Substitutions in a minibinder against a bacterial four helix bundle protein

An asparagine near the N-terminus of the target, a bacterial four helix bundle protein, sits where two helices of this 79-residue minibinder come together, and both hydrogen bond to it in the starting design. All structures and outcomes here are computed, so each verdict reflects a prediction and not an assay.

Target sequence: MKADRFEDLNIYRGARVLAKDIYEISKLPEFGKDFYLLNQIRRSAVSIMSNIAEGFERKGDKEFAQFLFIAKGSCGELRAQLDIVLDQNYINKSVYAGIKSKAEKLSSMISNLITYLRTK

Starting binder: SEEEKKKKYYEYAKERKKLKKELEKAKTKKEKRKLIKQINKLFQEEWNMEPVDDPEINKDFVDSEIELDVLISWELRSQ

Predicted complex (target, then binder):
Amino acid sequence: MKADRFEDLNIYRGARVLAKDIYEISKLPEFGKDFYLLNQIRRSAVSIMSNIAEGFERKGDKEFAQFLFIAKGSCGELRAQLDIVLDQNYINKSVYAGIKSKAEKLSSMISNLITYLRTK
Amino acid sequence: SEEEKKKKYYEYAKERKKLKKELEKAKTKKEKRKLIKQINKLFQEEWNMEPVDDPEINKDFVDSEIELDVLISWELRSQ
């Protein structure tokens, strides 16, 4: 691939799929009518992607870690909001488990990368 | 089945290790970019799989992907 640089990071690719999953479920008829939750969770998903990309574009490991820390916070918000989506029965447990797994794995990957950048 | 999912995850783990070693050995920018593309494709296939309820498999995935993203980040940002 001759493509863009931050798009080659697997954490970015994972965050992009997570955002796609969030947009797809938030278009479901019952969820799509819950405008406040829909807007909050979409914002969280986009924030994860945006902060990974912005952190990467800055030079220096400290700057990258700083934006990754923000991305991790947004990942936590998304995980909490996803619990509300389940509790309202907007998605079934199988769909919830799939998206939750991605969010948890992404959070762990971001945390470990922050630790690496801050200790090197 | 859960067992079939675990076998697939083990196959991905083996391939991740192989591609990591190849990336570490690659000498040209063209070869490195080709390997990064293969690594990204492998990641995406695994990322899209249904989750497995196995903490060791999930930990191995997370640990392996950090090592890969460190290498990829170094290659992409050192330009």

That asparagine is target N10. Binder helix 2 runs past it from target D8 to V17, while helix 3 follows target K105, M109, N112 and Y116 and ends beside F56 and F64. Each trial is compared with the parent sequence, meaning the best design up to that point.

If we introduce E65P in binder helix 3, we see looser predicted binding, and the parent stays. The glutamate hydrogen bonds to target N10, whereas proline only rests against N10 and M109. Binder N40 loses its bond to N10 as well. Proline has no backbone NH, so a disturbed helix may matter more than any single bond.

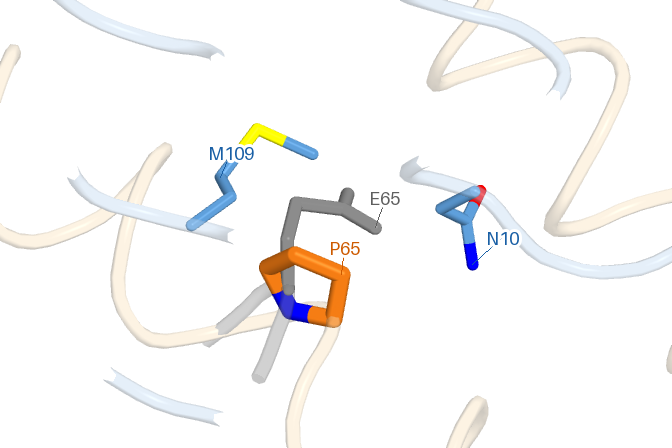
E65P beside target N10 and M109, with the old side chain gray, the new one orange and target residues blue. In every panel, a dashed line is a polar contact in that particular model; the discussion ignores those that don't recur across predictions.

Modeling suggests that with I66S, one position along, the binder gains a great deal of affinity, and this becomes the parent sequence. Isoleucine simply leans on target N112, while serine keeps that contact and adds a hydrogen bond. A small polar side chain probably suits this amide neighbor better than a bulky hydrophobic one.

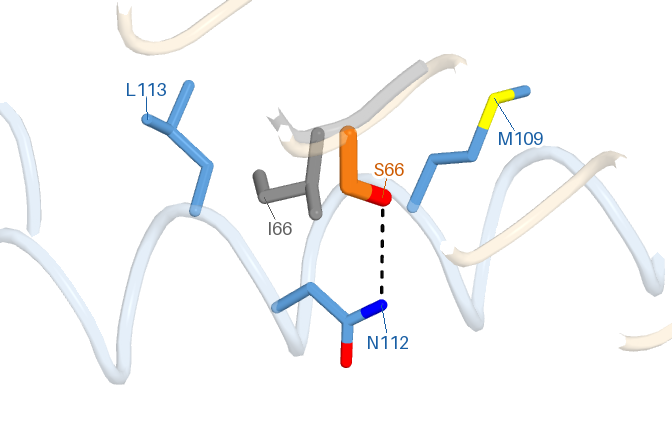
I66S with target M109, N112 and L113.

F43Y/L76Q/R77E yields a binder predicted to grip far less firmly than the parent, so it is dropped. In helix 2, F43 lies across target N10, R13, G14 and M109, but tyrosine keeps only N10. At the end of helix 3, Q76 leaves target R5 and F56 for K2, and E77 gives up F56, F64 and a salt bridge to D61. Uncovering the aromatic patch and placing an acid near D61 could both hurt, though the trial cannot apportion the blame.

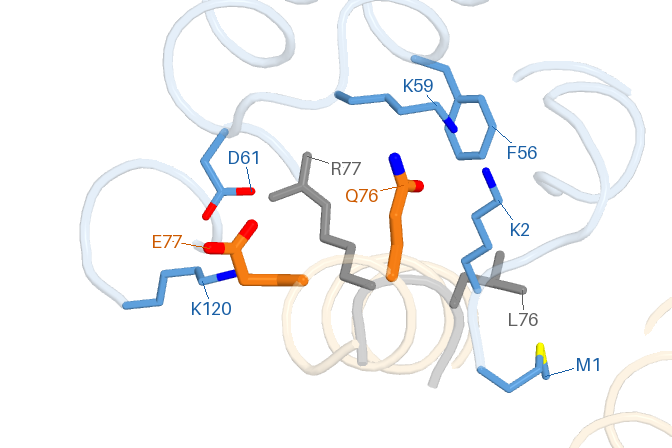
L76Q and R77E, with the old binder laid onto the new pose, near target K2, F56, D61 and K120.

With V62A in helix 3, we can expect looser binding, and valine stays. It spans target K105, S108 and M109, while alanine reaches only S108. Binder W47 and F61 also come away from M109, although E65 moves onto it. Thinner hydrophobic cover of that methionine is a plausible cause.

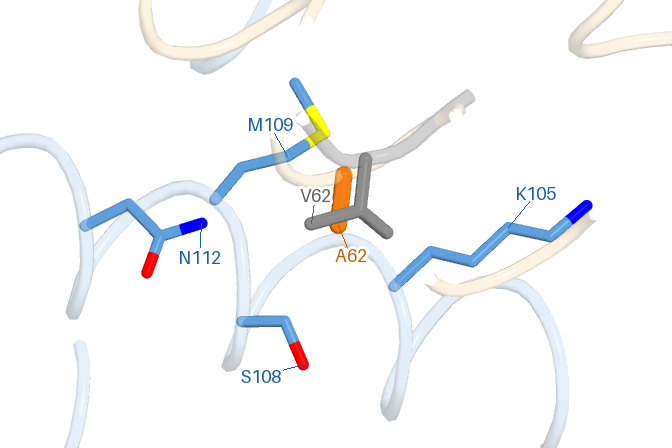
V62A with target K105, S108, M109 and N112.

Upon S66L/W74A/R77M, all in helix 3, the binder suffers a large loss of modeled affinity, and the parent is kept. Leucine touches target N112 and L113 but cannot make serine's hydrogen bond. M77 keeps target F56 and picks up K59, losing F64 and the D61 salt bridge. W74 only grazes target Y116 and K120, so alanine removes little contact. That makes positions 66 and 77 the likelier culprits, though neither is isolated.

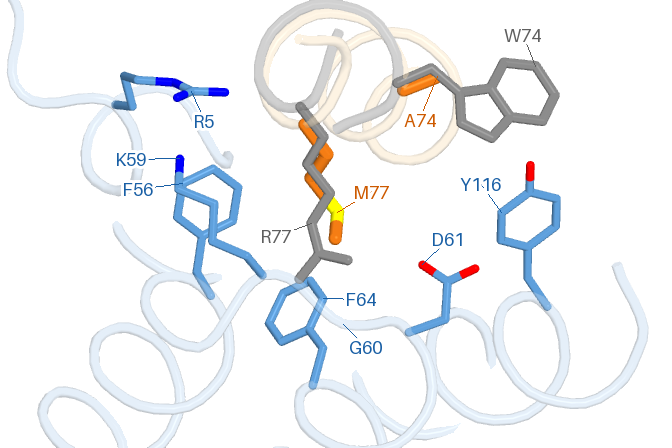
W74A and R77M among target residues including F56, K59, D61, F64 and Y116.

S73Y in helix 3 gives a binder predicted to hold the target more firmly, and it is carried forward. Serine scarcely reaches target L9 and F64. Tyrosine settles against F56, D61, F64 and L117 and hydrogen bonds to D61, while binder I72 and L76 gain contact with target L9. The ring appears to fill a hydrophobic space with an acid at its edge, a natural setting for tyrosine.

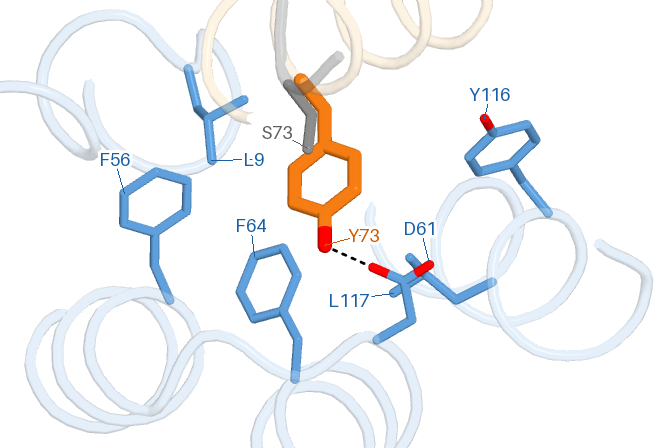
S73Y with target L9, F56, D61, F64 and L117.

If we put Q79R at the binder's C-terminus, predicted binding holds steady and the parent is unchanged. Glutamine just brushes target R5, and arginine puts a like charge near it. A flexible chain end can probably accommodate that repulsion.

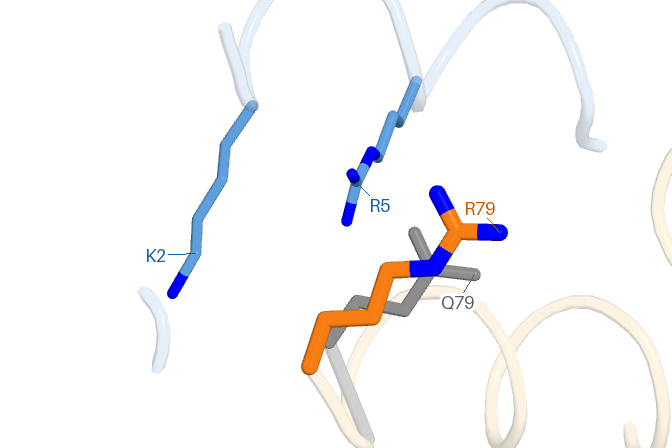
Q79R near target K2 and R5.

Modeling indicates that with D63E in helix 3 the binder retains its affinity, so aspartate stays. Its marginal contact with target N112 fades with glutamate, which suggests that this position contributes little to the interface.

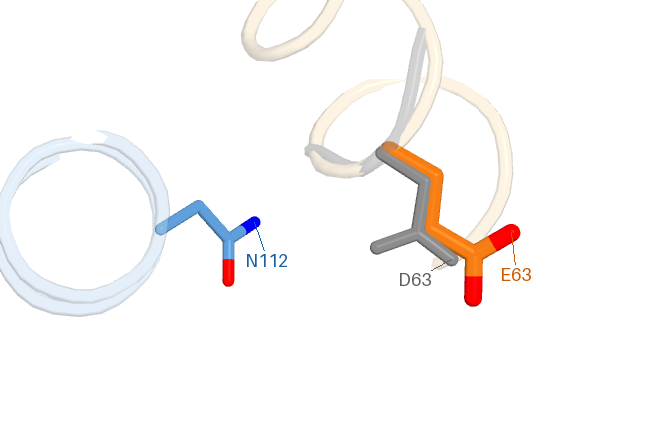
D63E near target N112.

F61Y, also in helix 3, yields a computed grip about as firm as the parent's and is not adopted. Either ring lies against target K105, and the hydroxyl finds no target partner. Binder E65 loses its hydrogen bond to target N10 at no evident cost, which supports the idea that proline's problem there is the backbone.

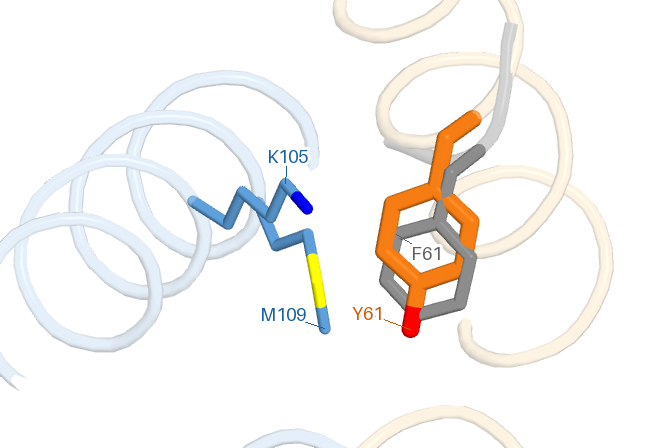
F61Y with target K105 and M109.

If we introduce W47F/E65Y/W74E, we see tighter predicted binding, and all three substitutions enter the parent sequence. In helix 2, F47 keeps target G14, V17 and K102 but loses K105, L106 and the indole's bond to the G14 backbone. Nearby, binder Q44 now meets target V17, and binder N48 bonds to K102.

On helix 3, Y65 stays on target M109 without glutamate's bond to N10. E74 replaces a glancing tryptophan contact with a hydrogen bond to target Y116 and a salt bridge to K120. That charge pairing is an attractive explanation, but the gain can only be credited to the set.

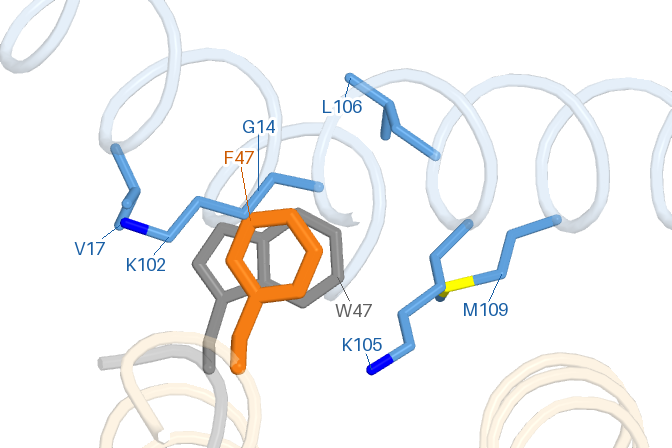
W47F with target G14, V17, K102, K105, L106 and M109.

Upon P51A, in the loop between helices 2 and 3, the binder keeps its modeled affinity, and proline remains. Proline sits on target G98 and S101, which alanine hardly reaches, so this peripheral contact seems to be worth little.

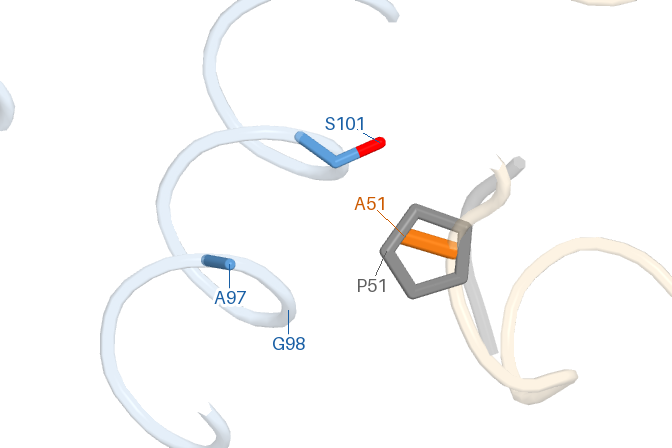
P51A beside target A97, G98 and S101.

E24K in helix 1 gives a binder expected to grip just as firmly, and the parent stands. Neither side chain has a lasting contact with the target, which is probably why even a charge reversal goes unnoticed.

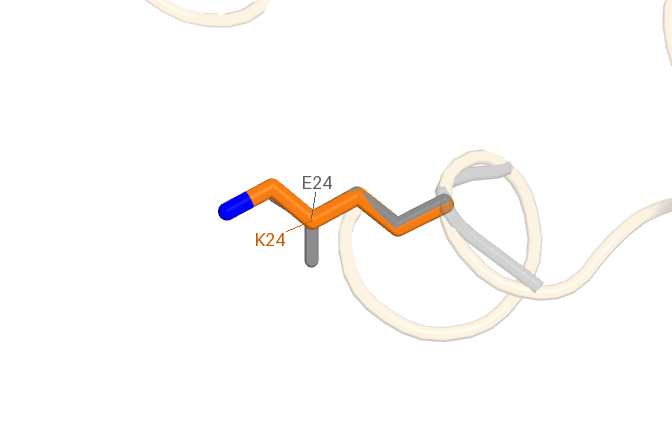
E24K, with no target residue close enough to draw.

With I72K in helix 3, predicted binding is steady, and isoleucine stays. Lysine preserves the contacts with target D8 and L9 and adds hydrogen bonds to N10 and the D8 backbone. Binder N40 loses its bonds to those same partners while making a different one to D8. The new bonds therefore look like an exchange with no net benefit.

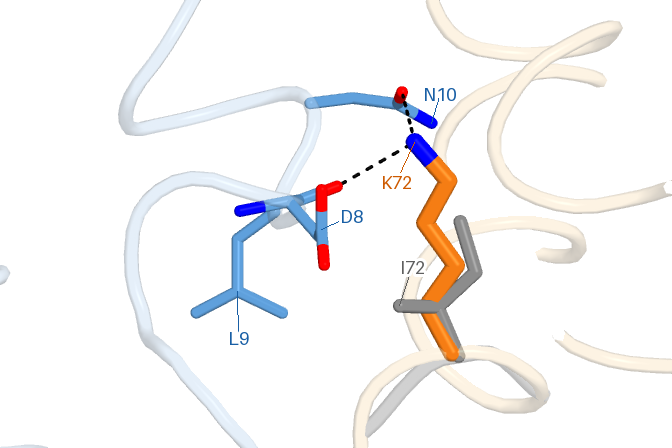
I72K with target D8, L9 and N10.

Modeling suggests that after N48S in helix 2 the binder holds on to its affinity, leaving the parent as it is. The shorter serine loses asparagine's hydrogen bond to target K102 and only skims K102 and V17. A bond to a flexible lysine may add little when water can serve instead.

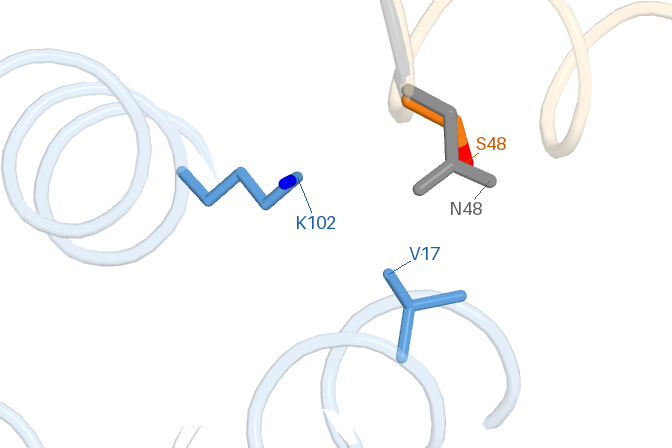
N48S near target V17 and K102.

S66T in helix 3 yields a predicted grip comparable to the parent's, so serine is kept. Threonine still touches target N112, but without the hydrogen bond. The large advantage of serine over isoleucine may thus owe more to size and polarity than to that particular bond.

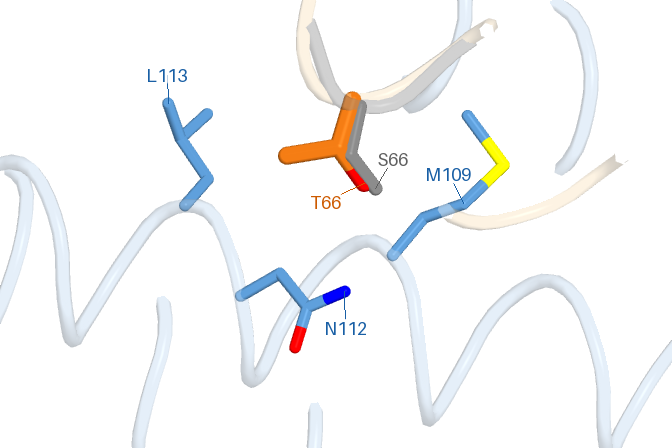
S66T with target M109, N112 and L113.

If we introduce V62A into the current parent, computed binding stays level, and valine again remains. As before, alanine keeps target S108 and loses K105 and M109. This time binder Y9 bonds to target K105, binder D63 bonds to N112, and Y65 is present to cover M109. These may compensate, although the contacts do not settle why the earlier penalty disappears.

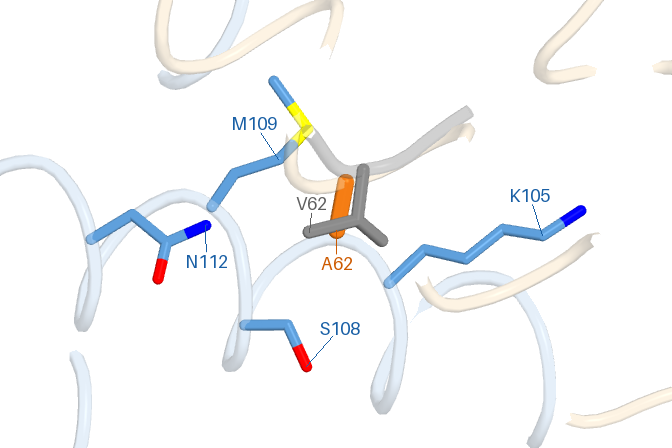
V62A in the current parent, with target K105, S108, M109 and N112.

The best design overall carries W47F/E65Y/I66S/S73Y/W74E. It is predicted to bind far better than the start, and its interface is modeled with confidence.

Final binder: SEEEKKKKYYEYAKERKKLKKELEKAKTKKEKRKLIKQINKLFQEEFNMEPVDDPEINKDFVDSYSELDVLIYEELRSQ

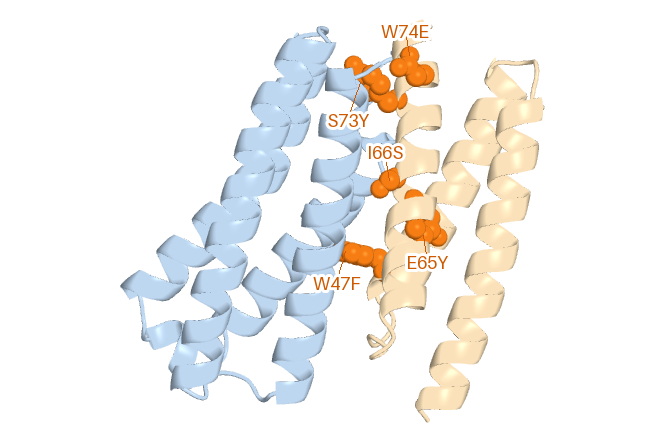
The whole final complex, with the target pale blue, the binder pale orange and side chains that differ from the start as orange spheres.

Against this target, the predictions most clearly favor a small polar residue, serine or threonine, at binder position 66 facing target N112, and a tyrosine at 73 reaching target F56, D61, F64 and L117. As a group, they also favor phenylalanine at 47 over target G14 and V17, tyrosine at 65 on M109, and glutamate at 74 beside Y116 and K120. Binder N40 and D69 supply hydrogen bonds around target N10, though neither is varied here.

Binder F43, L76 and R77 are worth keeping, with the caveat that they are only changed in combinations. Valine is the safer choice at 62, where tolerance of alanine depends on the background. Positions 24, 48, 51, 61, 63, 72 and 79 accept the substitutions tried with little predicted effect. The predictions argue against proline within helix 3, a bulky hydrophobe at 66, and combinations that weaken the hold of that helix's far end on the target's aromatic patch.